A tryptophan flanked by a phenylalanine, a histidine and several arginines marks this site on SdhE, an FAD assembly factor from Alphaproteobacteria. All structures and binding effects here are computed, not measured in a laboratory.

The target sequence: MTIDHDSRLRRLRFRAWHRGFREADLILGPFADIHGPNLSPEQFDTLEILLEQPDREIYAWIVGQEPTPDAFETDVMSMIRAFRFEAHASRPVGDGA

The starting minibinder: SSFLDYQYRRIKREFYRRLRRATGIEPEEGEEEEETFDIDRLDYNDEVEEIFDTYRSLMLQLL

The binder's second helix lays Y55, R56, M59 and L60 against that tryptophan, target W17. Its first helix brings Y8 and K12 to target D25, while the connecting loop meets target R10, R11 and F14.

Do D5->P and I39->L help or harm binding? They are predicted to harm it. Proline removes a salt bridge to target R22 and may distort the first helix, while the loop leucine keeps target F14 but loses R11. Either replacement could be responsible.

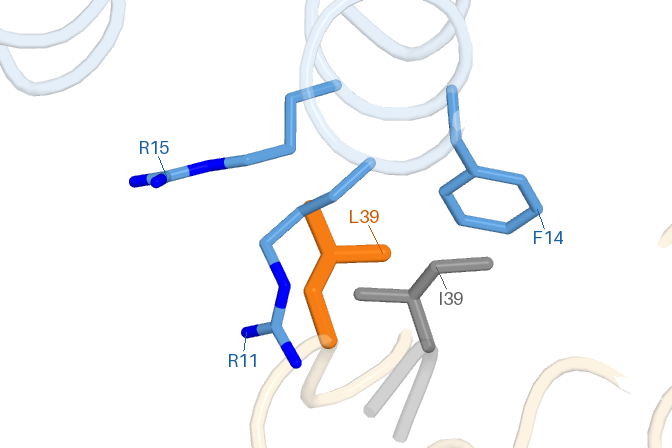
I39->L beside target R11, F14 and R15, with the old side chain gray, the new one orange and target residues blue. Here and below, any dashes link polar atoms that lie close in one sampled model; a bond that most other predictions lack is treated as absent in the text.

Should I expect I39->E with Y44->F to change binding? No, modelled binding stays about the same. Both loop residues keep their partners, with glutamate adding target R15 and phenylalanine adding target R11 and F14. The wider contact brings no clear gain, so the starting design stays.

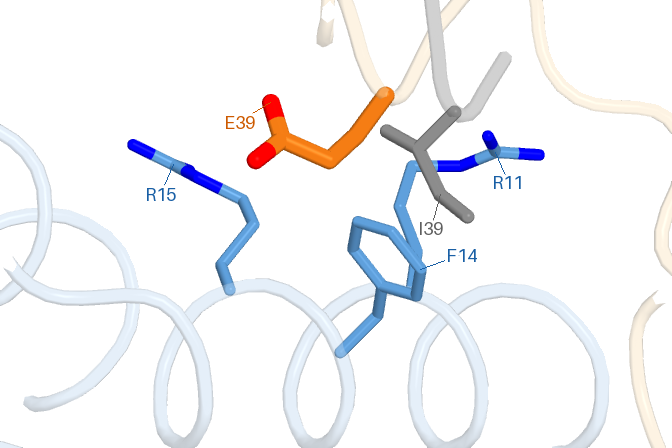
I39->E beside target R11, F14 and R15.

Does the M59->I, L63->H variant retain, exceed or fall short of the starting design's binding? It roughly retains it in the prediction and is not kept. Isoleucine still meets target W17 and L26 but leaves D25, as does binder K12. The terminal histidine keeps target L26 and trades H88 for R91.

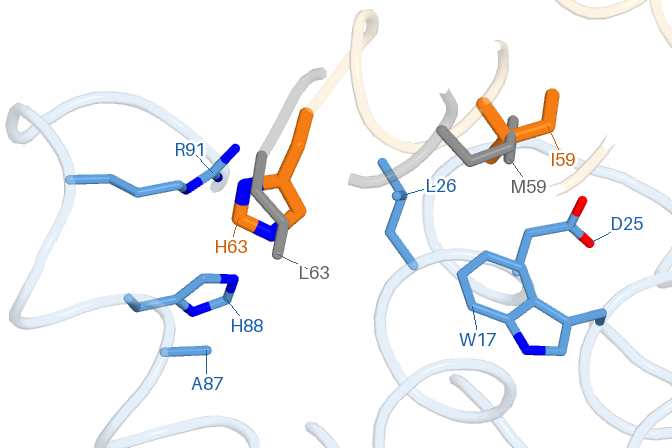
M59->I and L63->H near target W17, D25, L26, H88 and R91.

Are K12->R and I39->E a help or a harm? Neither, really, by the prediction, and both are set aside. Position 12 loses its salt bridge to target D25 while position 39 gains one to target R15, so the effects may cancel.

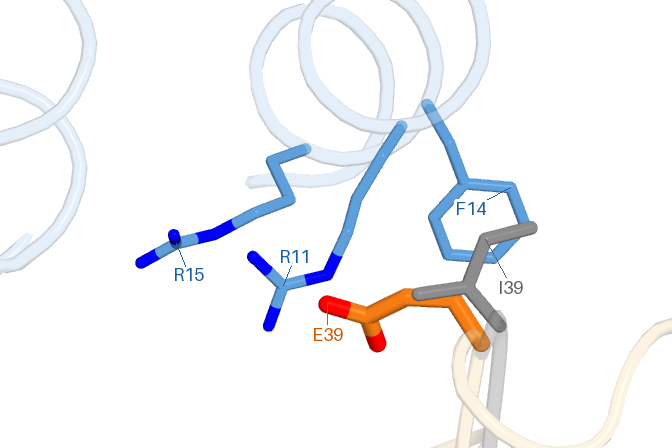
I39->E with target R11, F14 and R15.

Would L4->A and L62->I leave binding intact? No, predicted binding worsens. Alanine still touches target R22, and position 62 only grazes target R22 and L26 either way. The smaller alanine may cover less of the arginine, but the contacts do not settle the cause.

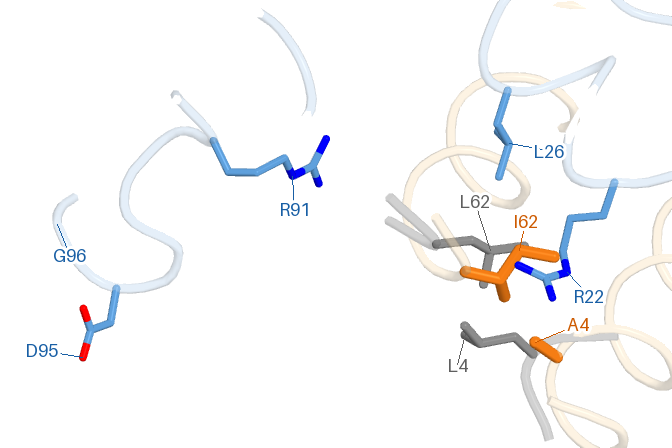
L4->A and L62->I near target R22 and L26.

How does the L4->D, R56->Y variant compare with the start? Its predicted binding falls short. Aspartate scarcely reaches target R22, and tyrosine stays on target W17 but cannot replace the salt bridge to D33. Binder Y8 also loses a hydrogen bond to target F21, and binder E49 its bridge to target R10.

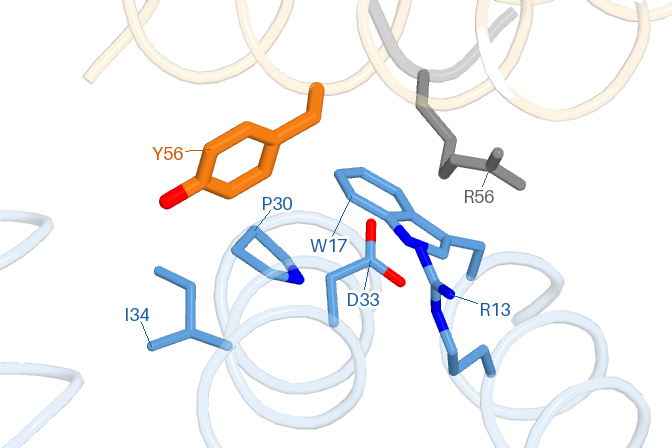
R56->Y among target R13, W17 and D33.

Do E49->Y and D53->A help or harm? Neither, in the model, so the starting design stands. Tyrosine exchanges the salt bridge to target R10 for packing against it and a hydrogen bond to target R13. Position 53, also on the second helix, has no stable partner before or after.

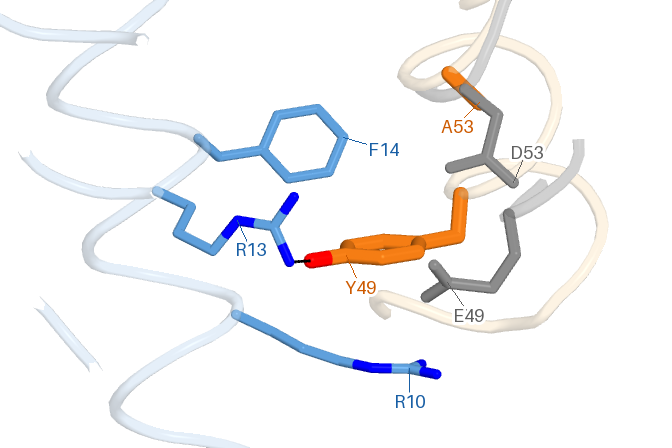
E49->Y and D53->A near target R10, R13 and F14.

Should E49->Q with R56->Y change binding? Yes, the expected change is for the worse. The salt bridges to target R10 and D33 both disappear. Both variants containing Y56 fare worse, suggesting that arginine matters here, although both also lose the R10 bridge.

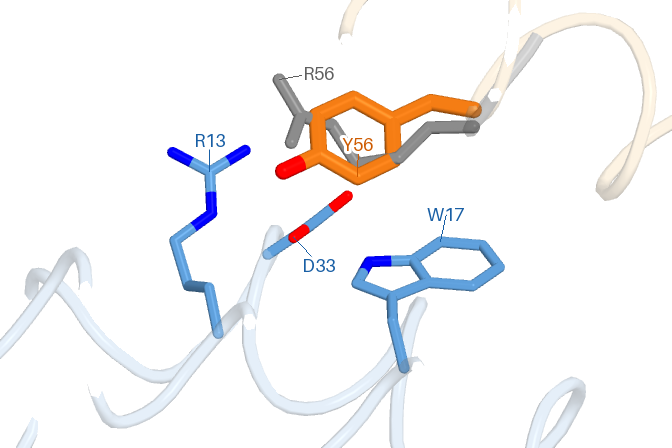
R56->Y beside target R13, W17 and D33.

Does the M59->H, L60->V variant match the starting design? It is predicted to fall far short. The original residues both lie against target W17, and a polar ring beside a shorter, branched side chain may cover it poorly. The model cannot place this binder reliably, so its new contacts are unknown.

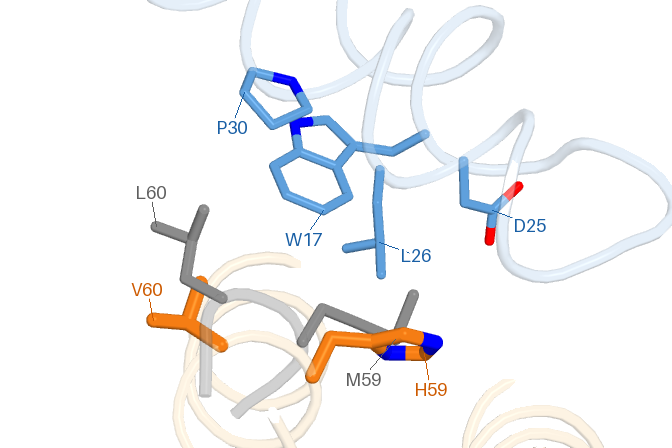
M59->H and L60->V with target W17, D25, L26 and P30.

Do L4->F and M59->F help or hurt? They hurt predicted binding greatly, and no trustworthy arrangement emerges. Leucine had rested on target R22, and methionine among target W17, D25 and L26. A rigid ring may not fit that second space, though either replacement could be at fault.

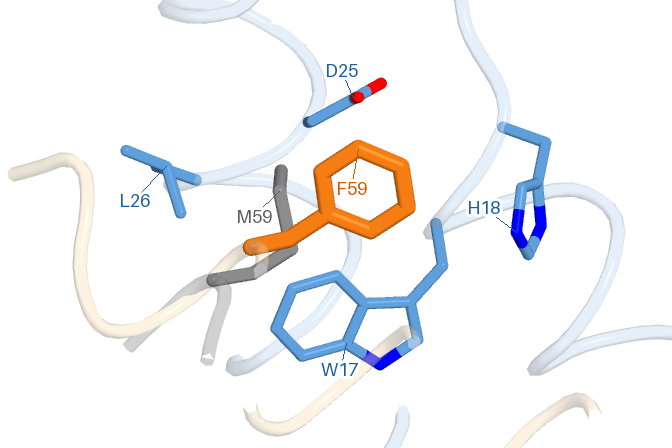
M59->F among target W17, H18, D25 and L26.

Will I39->E with E49->M leave binding as it is? No, predicted binding improves, making this the best design so far. Glutamate forms a salt bridge with target R15, methionine lies along target R10 in place of a salt bridge, and binder Y44 gains a backbone hydrogen bond with R10. Since E39 brings no gain in earlier pairings, methionine or the combination may be what counts.

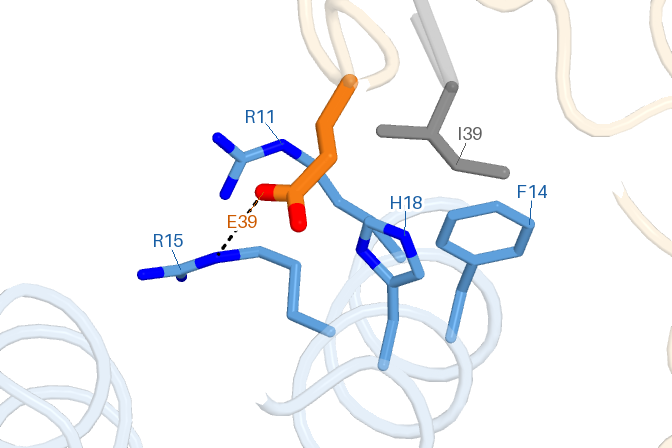
I39->E near target R11, F14, R15 and H18.

Does adding E28->K and L63->Q retain, exceed or fall short of that design's binding? It exceeds it in the prediction, and both are carried forward. Loop position 28 has no lasting target contact either way, glutamine gives up target L26, and binder Y55 loses its hydrogen bond to target W17. The contacts do not explain the gain.

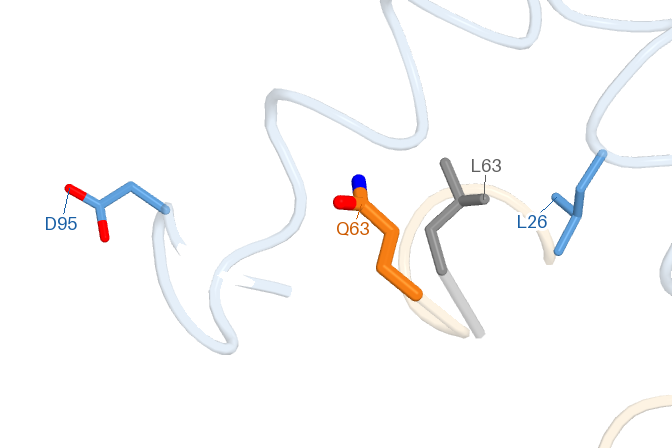
L63->Q near target L26 and D95.

Are Y8->W and L19->F, on the first helix, helpful or harmful? Harmful, the model predicts. Tryptophan keeps a hydrogen bond to target D25 but loses tyrosine's bonds to the backbone of target R19 and F21. Position 19 still meets target F14, so those lost bonds are a plausible, unproven cause.

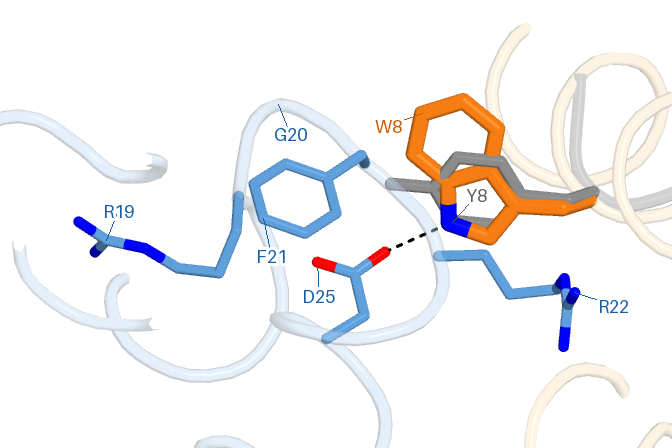
Y8->W beside target R19, G20, F21, R22 and D25.

Can I expect F37->I and M49->Y to leave binding intact? No, computed binding becomes far worse. Loop position 37 loses its light touch on target H18, while tyrosine keeps target R10 and adds a hydrogen bond to R13. Y49 is tolerated in an earlier variant, which casts suspicion on I37, but the background differs.

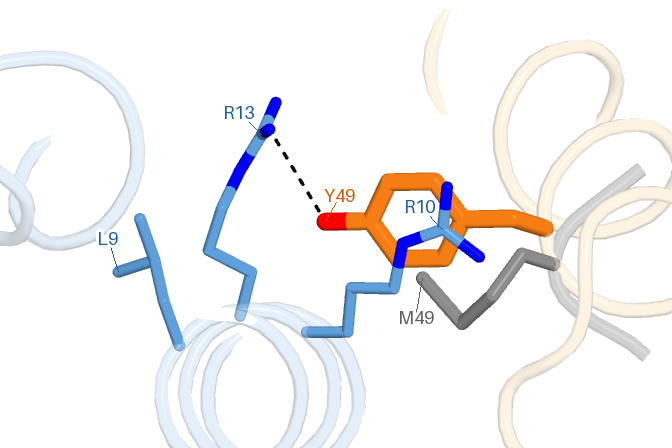
M49->Y near target L9, R10 and R13.

Where does the D46->E, M59->S variant stand against the best design so far? Far below it in predicted binding. Position 46 keeps its salt bridge to target R10, but serine hardly reaches target W17 and L26. Lost hydrophobic packing is the likelier explanation.

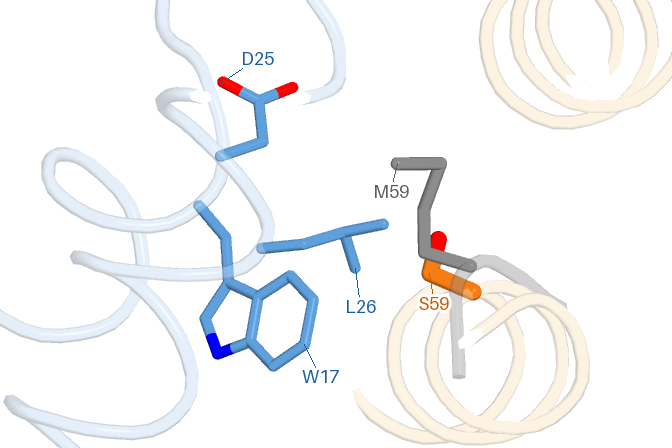
M59->S with target W17, D25 and L26.

Do L19->V and M59->L help or harm? They help predicted binding, and both are kept. Valine eases away from target F14 as binder F37 settles against it, and leucine holds target W17 and D25. Binder Y8 gains a hydrogen bond to the backbone of target R22. Leucine's helix-friendly, nonpolar shape may suit this spot, but neither replacement is tested alone.

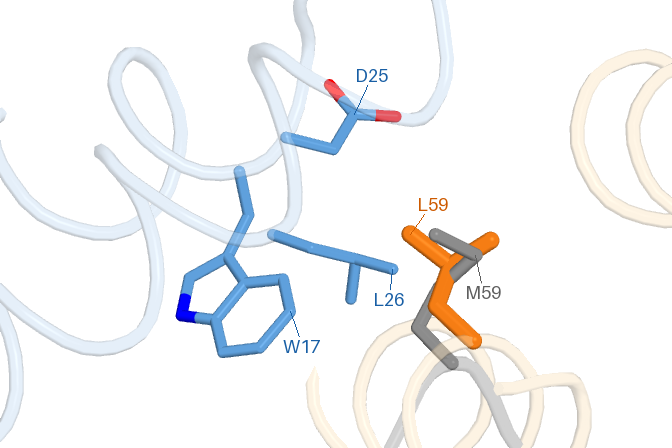
M59->L with target W17, D25 and L26.

Which design is best overall? The one carrying L19->V, E28->K, I39->E, E49->M, M59->L and L63->Q, which has a confidently modelled interface and is predicted to bind far better than the start.

Its sequence: SSFLDYQYRRIKREFYRRVRRATGIEPKEGEEEEETFDEDRLDYNDEVMEIFDTYRSLLLQLQ

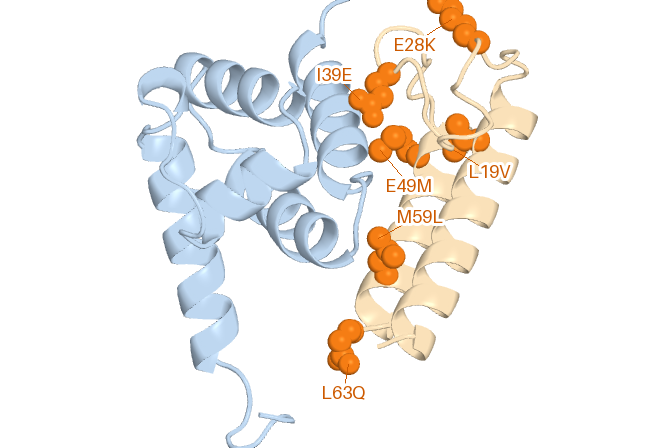
The final complex, with the target pale blue, the binder pale orange and side chains that differ from the start as orange spheres.

What does this target want from a binder? The predictions favor nonpolar cover for its aromatic residues: binder F52, Y55, L59 and L60 on target W17, and binder F15, F37, L42, Y44 and V48 around target F14. They favor tyrosine at binder position 8, bonding to the target's backbone and D25, with leucine at 4 and methionine at 49 lying along target R22 and R10. Around these, binder E39, D40, D46 and D53 pair with target R15, R11, R10 and R13, while binder K12 and R56 pair with target D25 and D33.

Because replacements come in pairs, what to avoid is an inference. Binder position 59 appears to need a medium-sized aliphatic side chain, since variants with histidine, phenylalanine or serine there all fare far worse. The predictions also caution against proline in the first helix and against giving up binder L4, Y8, F37 or R56.